# A helical minibinder against the basic surface of ribosomal protein uL30

This site poses a problem of charge and shape. It is rich in arginine and made largely of loops, with a few proline and aromatic rings among the charged groups. A binder has to pair with long, flexible, well-hydrated side chains while fitting the uneven surface between them.

The target is large ribosomal subunit protein uL30 from Ignicoccus hospitalis, and the binder is a 93-residue minibinder that approaches it with two helices. All structures and binding outcomes described here come from computation, and none has been measured.

Target sequence: MSKKLYLIIRIKGEPDAHPDVRKTLENLRLLRRYAAVVYPADLPGLEGMLRKAQAWITWGEIRKDVLAKLLEVRGRAPGDKKLTPEYIKEKFGVNSFEELAEKIINGEVVLHKQEAIKPFFRLHPPRGGFKKSIKKPYRSGGEAGYRGEAINELVLRML

Starting binder sequence: HRAYLERRLRRLQRRLGIYERRYEAQEPRAEEADRRLGRFERRVPKRNWPGNPEYIALKRDYEDNWAQLDEYMSIVDELEDQIKETKRQIAAQ

Predicted starting complex, target first:
């Protein structure tokens, strides 16, 4: 049974965040606008952190193919070096980014608990900008908060 | 050794501030380049983009602005890593 992974993207800058929200964003490792992280959906405490920071972030279930692209394009090793097929074979025993993504989804590799890949991603602002208000929840016609599988379309515009 | 590390931390934090401001200034330029390219793309059918001088200039401007933004973010990311490590070293003193 495959476990679900959340991709979580920070969509607002710093100046207006409540101290509790700032600490929550720091604990998630979302230190700046357009930073992104990947956590198991069942990570203890994650749902509470997402609720607390929900106005500053958007998240949803990332697909394997999208995670593979994210790793290939935006994944970085220590020293800010792009990941290569040779590097991931050396560090994880995989022959492709798709295989690496599978290991991450099934929990064999836990991104925030290993040191070969930086546990966060730098994304570009989305191509074409946000289509809706970042001040409203996704379910209410905005961009913030949970968006389910729609996170995959968004992140592909931020690579 | 602690005094050295504290001076290094201050230097890194000053550099971080400089590049964060550069990133912040560059972000709207990159967004404007994206908007200008987008307006062309909505106005001109895709079959007419190759070889079009306006498209070539807009695409280059878009790519150049994003490359500059990515460079500043890379520097910011590295400085944050160095600051984190320096703080860890100070705490170990």
């Amino acid at each position: 049974m495959s476990k679900k992974l959340y991709l979580i993207i920070r969509i607002k800058g710093e100046p207006d965040a409540h101290p509790d929200v700032r600490k929550t964003l720091e604990n998630l490792r979302l230190l700046r606008r357009y930073a992104a992280v990947v956590y198991p959906a069942d990570l203890p405490g994650l749902e509470g952190m997402l609720r607390k920071a929900q106005a500053w972030i958007t998240w949803g279930e990332i697909r394997k193919d999208v995670l593979a692209k994210l790793l290939e394009v935006r994944g970085r090793a220590p020293g800010d070096k792009k990941l290569t097929p040779e590097y991931i074979k050396e560090k994880f025993g995989v022959n492709s980014f798709e295989e690496l993504a599978e290991k991450i989804i099934n929990g064999e590799v836990v991104l925030h608990k290993q040191e070969a890949i930086k546990p966060f991603f730098r994304l570009h602002p989305p191509r074409g900008g946000f289509k809706k208000s970042i001040k409203k929840p996704y379910r209410s016609g905005g961009e913030a908060g949970y968006r389910g599988e729609a996170i995959n379309e968004l992140v592909l515009r931020m690579l | 050794h602690r005094a050295y590390l504290e001076r290094r931390l201050r230097r890194l934090q000053r550099r971080l501030g400089i590049y964060e401001r550069r990133y912040e200034a560059q972000e709207p330029r990159a967004e404007e380049a994206d908007r200008r390219l987008g307006r062309f793309e909505r106005r001109v059918p895709k079959r007419n983009w190759p070889g079009n001088p306006e498209y070539i200039a807009l695409k280059r401007d878009y790519e150049d602005n994003w490359a500059q933004l990515d460079e500043y973010m890379s520097i910011v990311d590295e400085l944050e890593d160095q600051i984190k490590e320096t703080k860890r070293q100070i705490a170990a003193q």

Each variant is made from the baseline, meaning the best design so far, and is compared with it.

## Helix 2 and the target's charged patch

The first variant changes D to Q at position 77. In the starting design, this aspartate lies against target F120 and R122 and forms a salt bridge with the arginine, although it also sits near the like charge of target D80. The calculation disfavors the substitution. No reliable bound arrangement emerges, so the cause is uncertain, but the longer glutamine may fit poorly here.

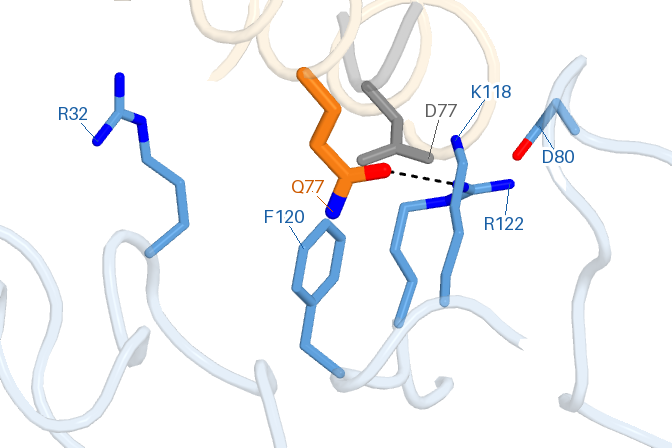
D to Q at position 77 near target F120 and R122, with the old side chain in gray, the new one in orange and target residues in blue. These views use one predicted model apiece and draw its polar contacts as dashes; the discussion ignores those that don't recur across predictions.

One turn along, D to N at position 81 neutralizes an aspartate that pairs with target K118. The calculation has no clear preference, and the baseline stays. The asparagine makes no lasting contact, which suggests that the starting design can spare this salt bridge.

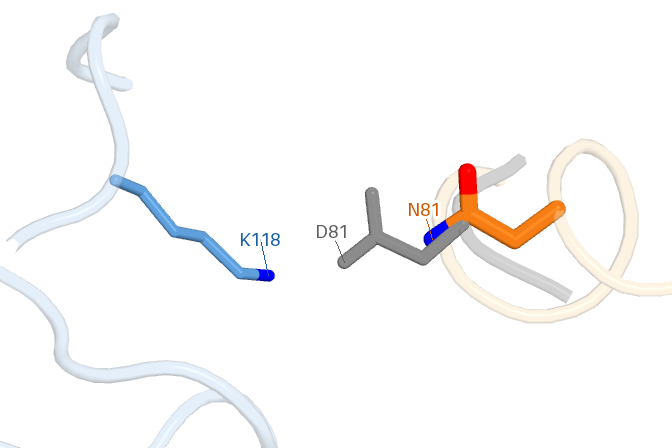
D to N at position 81, beside target K118.

D to Y at position 70 replaces a residue that bridges to target R74 and R122 and rests against target H124. This variant is disfavored, and its placement on the target is uncertain. A bulky neutral ring is probably a poor substitute for a compact carboxylate between arginines.

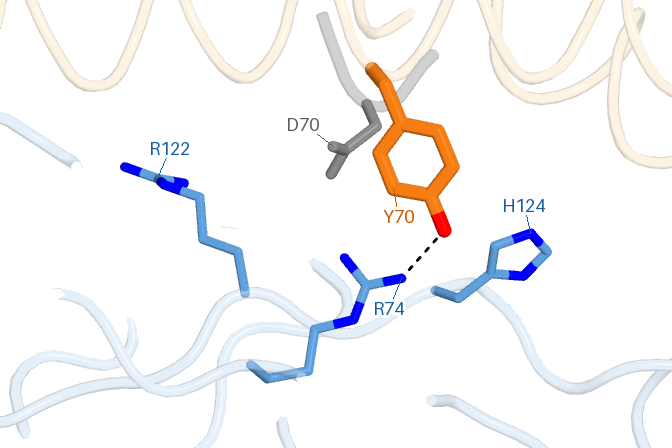
D to Y at position 70, with target R74, R122 and H124.

E to R at position 78 reverses the charge of a residue with no regular partner on the target. The result is neither favored nor disfavored, and the glutamate stays. The arginine only grazes target G79 and D80, while binder E80 gains a salt bridge to target R122. Position 78 seems too peripheral to matter much.

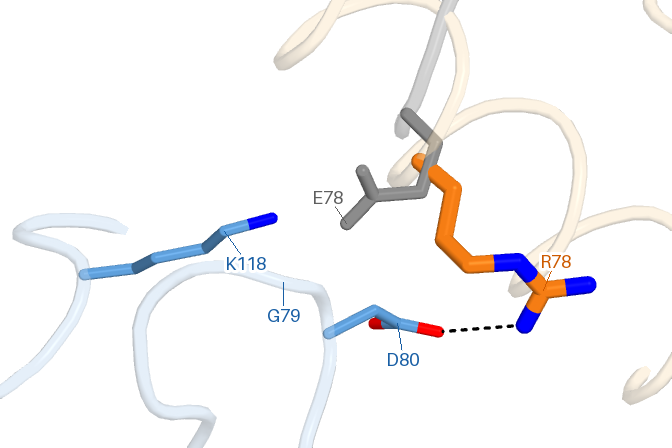
E to R at position 78, near target G79, D80 and K118.

## Around target P125 and R127

On helix 1, E to I at position 41 removes a salt bridge to target R127, an arginine also held by binder D34 and Y62. The calculation disfavors the change and gives no dependable model of the complex. Isoleucine cannot pair with a guanidinium group, which is the likely cost.

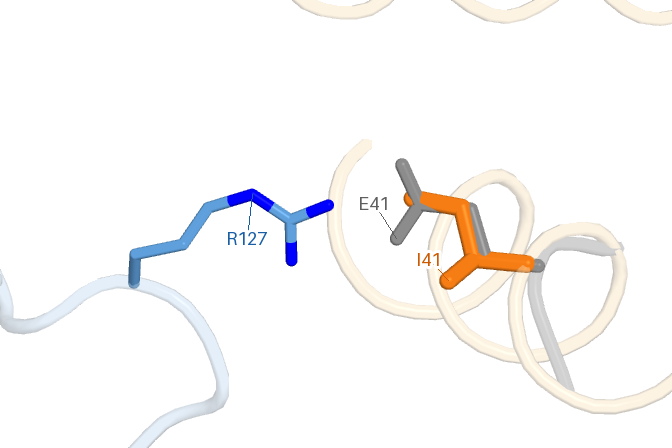
E to I at position 41 beside target R127, with the variant laid onto the earlier design's pose.

L to M at position 69, on helix 2, alters a side chain that sits against target P125. The calculation rates the two designs about equally, so leucine is retained. Methionine makes no persistent contact, implying that this particular contact with the proline contributes little.

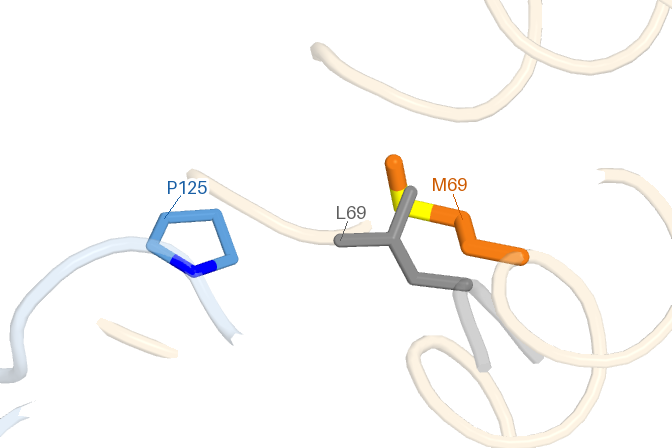
L to M at position 69, next to target P125.

Back on helix 1, E to L at position 27 replaces a glutamate that only brushes target R33, Y34 and P125. This variant is favored by the calculation and becomes the baseline. The leucine settles against the rings of target Y34 and P125. Elsewhere, binder V76 meets target R32, and binder E80 pairs with target R122. The rings probably form a small nonpolar patch that a hydrocarbon side chain can cover without the cost of stripping water from a charge.

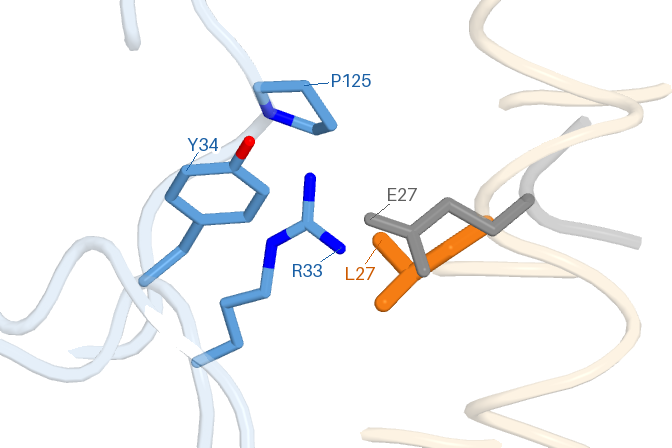
E to L at position 27, with target R33, Y34 and P125.

## Polar contacts on both helices

With L27 in place, D to N at position 81 is tried again, removing the same pairing with target K118. This time the calculation disfavors it. The asparagine again finds no partner, and in addition binder E20 stops resting on target R32 and binder E80 loses its bridge to target R122. The value of binder D81 appears to depend on the surrounding contacts, which it may help hold in register.

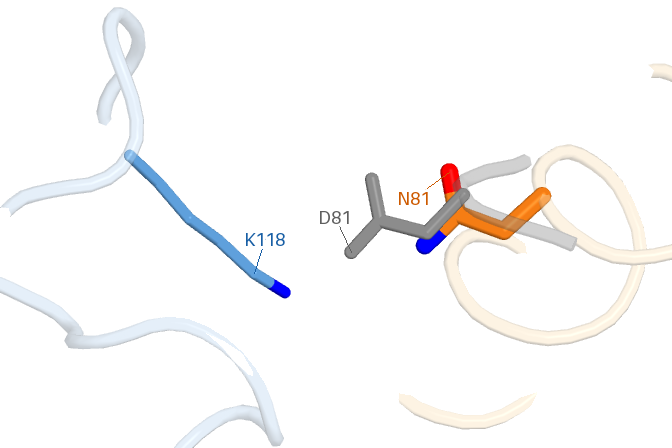
D to N at position 81 in the L27 design, beside target K118.

E to D at position 31 shortens a helix 1 residue that hydrogen-bonds to target Y34 and lies against target P125. The substitution is strongly disfavored. Aspartate loses the hydrogen bond and hardly reaches the proline, and binder L27 also comes away from that proline. Since the charge is unchanged, the reach of glutamate's extra methylene is probably what counts.

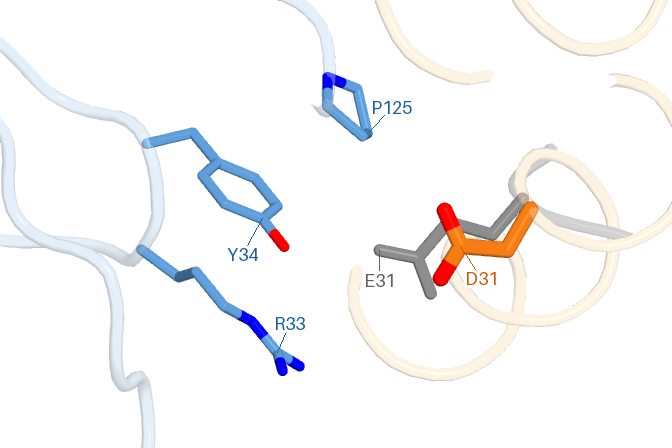
E to D at position 31, with target R33, Y34 and P125.

On helix 2, S to A at position 74 deletes a hydroxyl that hydrogen-bonds to target D80. The calculation favors the baseline over this variant. Alanine only skims target D80 and R122, and the bridge from binder E80 to target R122 disappears. A small hydrogen-bond donor seems to suit this acidic spot in the current baseline.

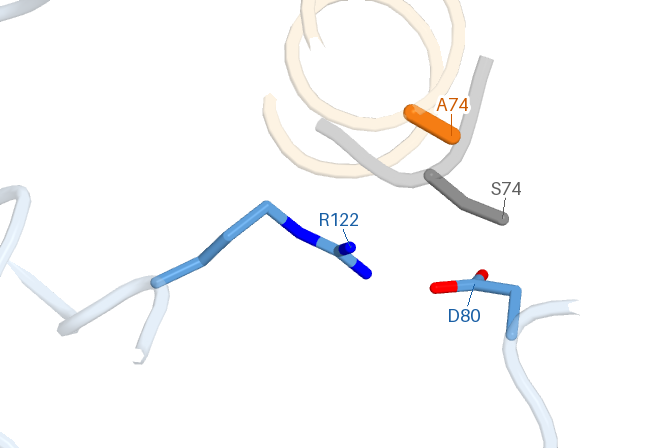
S to A at position 74, near target D80 and R122.

## From target R32 to K118

The next variant combines E to M at position 20, on helix 1, with D to E at position 81, on helix 2. Binder E20 lies along target R32 and forms a salt bridge with it, while binder D81 pairs with target K118. Together the substitutions are strongly disfavored, and the binder cannot be placed with confidence. Lost charge at position 20, added length at position 81, or both could be responsible.

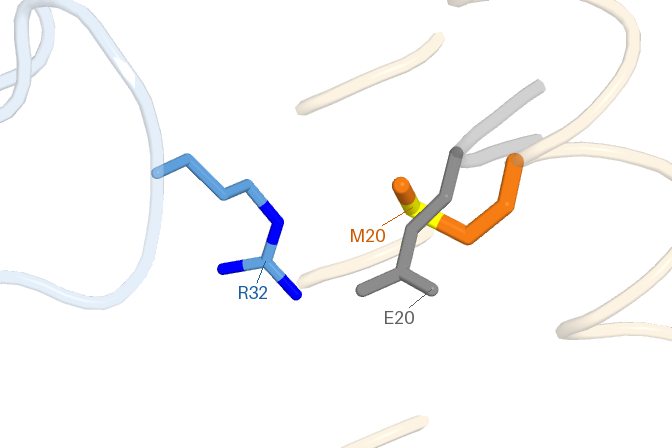
E to M at position 20, beside target R32.

E to R at position 20, made alone, puts a positive charge in place of that same partner of target R32. It is disfavored by the calculation. The new arginine holds no contact with the target, and helix 2 rearranges its pairings. Binder W66 meets target R74, binder D70 and D77 bridge to target R122 and R32 respectively, and binder E80 loses target R122. These gains apparently do not make up for turning an attraction into a likely repulsion.

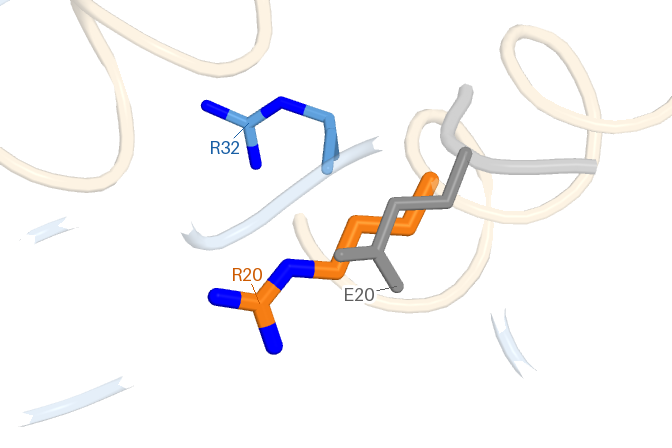
E to R at position 20, beside target R32.

D to G at position 77 removes the side chain that touches target F120, bridges to target R122 and lies close to target D80. The calculation favors this variant, and G77 joins L27 in the baseline. The glycine backbone hydrogen-bonds to target K118. Binder D81 gains hydrogen bonds to the backbone of target G79 and D80, though it now approaches that aspartate's charge. Binder S74 loses its hydrogen bond, and binder V76 leaves target R32.

Glutamine and glycine both remove the charge at position 77, yet they fare oppositely. Size is the likelier explanation, with glycine perhaps letting the helix sit closer to the target.

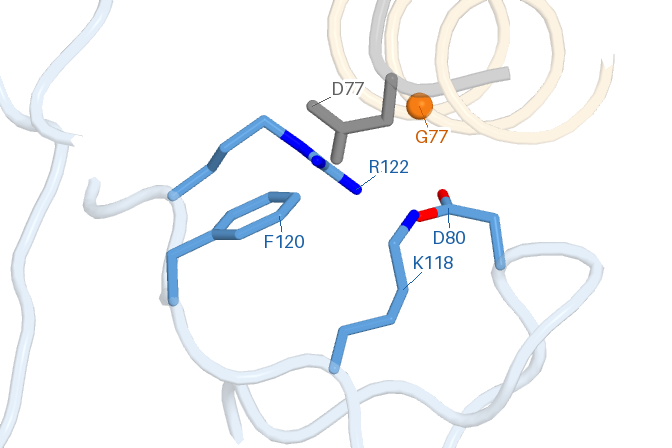
D to G at position 77, with target D80, K118, F120 and R122.

E to D at position 80 shortens the binder glutamate that bridges to target R32 and R122. The shorter acid is disfavored. It keeps target R32 but loses R122, and binder E20 no longer lies against target R32. Spanning the arginines probably takes the full length of glutamate.

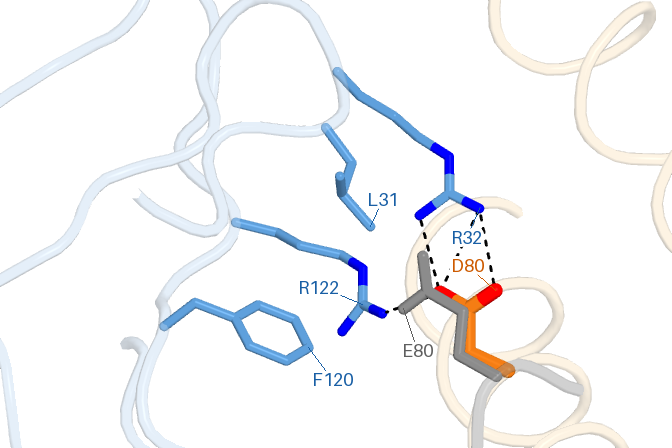
E to D at binder position 80, with target L31, R32, F120 and R122.

## Binder residues facing the target's loops

One variant pairs P to G at position 28, on helix 1, with W to S at position 66, on helix 2. The proline has no sustained contact with the target, and the tryptophan rests on target P125. The pair is strongly favored by the calculation, and both substitutions enter the baseline.

The new residues themselves make only glancing contact, G28 with target R33 and S66 with target H124. However, binder L27 now lies against target R33, and binder E31 forms a salt bridge with it. Binder Y23 loses its hydrogen bond to that arginine's backbone, while binder L69 and D70 give up their packing against target P125 and H124 respectively. Removing a proline may relax helix 1, and removing a bulky indole may let the helices reseat. Neither substitution is tested alone, so the credit cannot be divided.

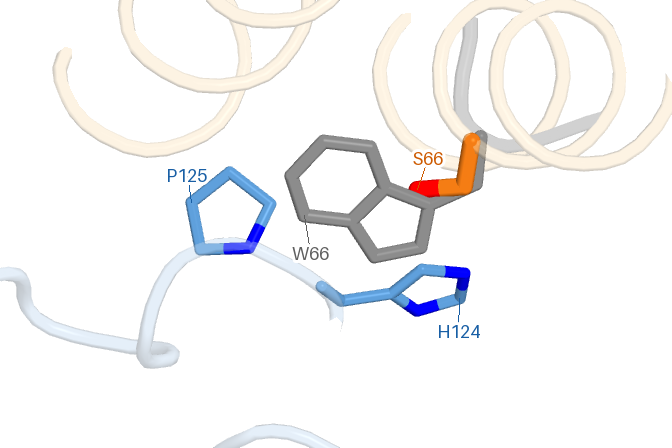
W to S at position 66, near target H124 and P125.

Another variant pairs L to P at position 37, on helix 1, with E to G at position 80, on helix 2. The leucine flanks target R127, and the glutamate bridges to target R32 and R122. The calculation strongly disfavors the combination, and the baseline stands. Neither new residue keeps a contact, and binder D34 and E41 both lose their salt bridges to target R127. Proline may distort the helix that carries those acids, while glycine offers the arginines no charge, but the effects cannot be separated.

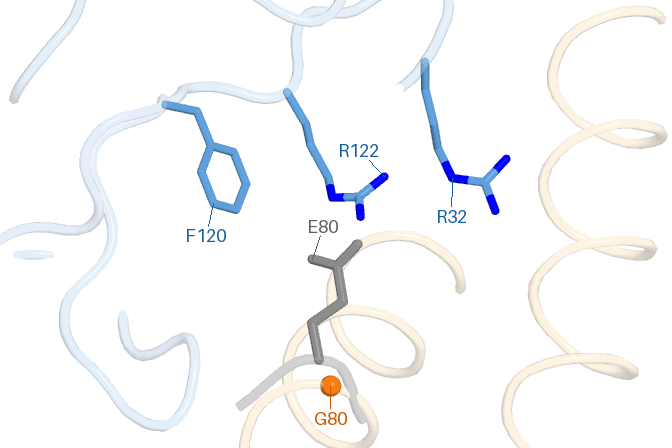
E to G at binder position 80, with target R32, F120 and R122.

## The interface as a whole

The best design in the series carries E to L at position 27, P to G at position 28, W to S at position 66 and D to G at position 77. The calculation strongly favors it over the start, and its interface is predicted with confidence.

Final binder sequence: HRAYLERRLRRLQRRLGIYERRYEAQLGRAEEADRRLGRFERRVPKRNWPGNPEYIALKRDYEDNSAQLDEYMSIVGELEDQIKETKRQIAAQ

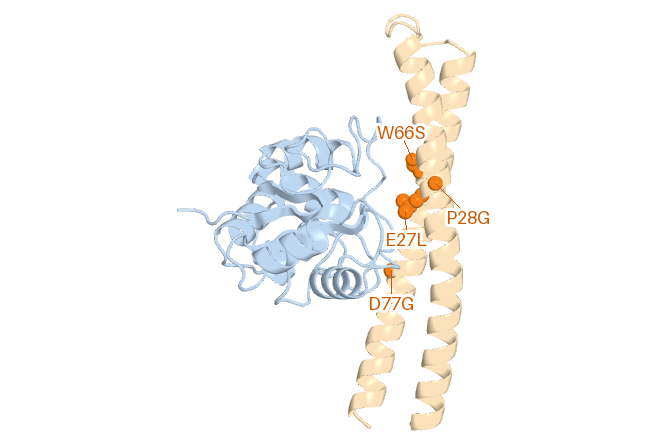
The whole final complex, with the target in pale blue, the binder in pale orange and the side chains that differ from the start as orange spheres.

The predictions favor a binder that meets this target's basic residues with acids of the right length. On helix 1, E20 pairs with target R32, E24 and E31 with target R33, and D34 and E41 with target R127, which binder L37 and Y62 also flank. On helix 2, D70 pairs with target R74, E80 with target R32 and R122, and D81 with target K118. Glutamate is preferred to aspartate at binder positions 31 and 80.

Acid is not preferred everywhere. The predictions favor nonpolar leucine at position 27, against target Y34 and P125, and glycine at position 77, where the backbone meets target K118. They also favor glycine at 28 and serine at 66, taken together, over proline and tryptophan. The substitutions tried at 69 and 78 make little difference.

For predicted binding, the changes to avoid are shortening the glutamates at 31 and 80, removing or reversing the charge at 20, 41, 70 or 81, and lengthening the side chain at 77. Proline within helix 1 is probably also unwelcome, although that inference rests only on paired substitutions.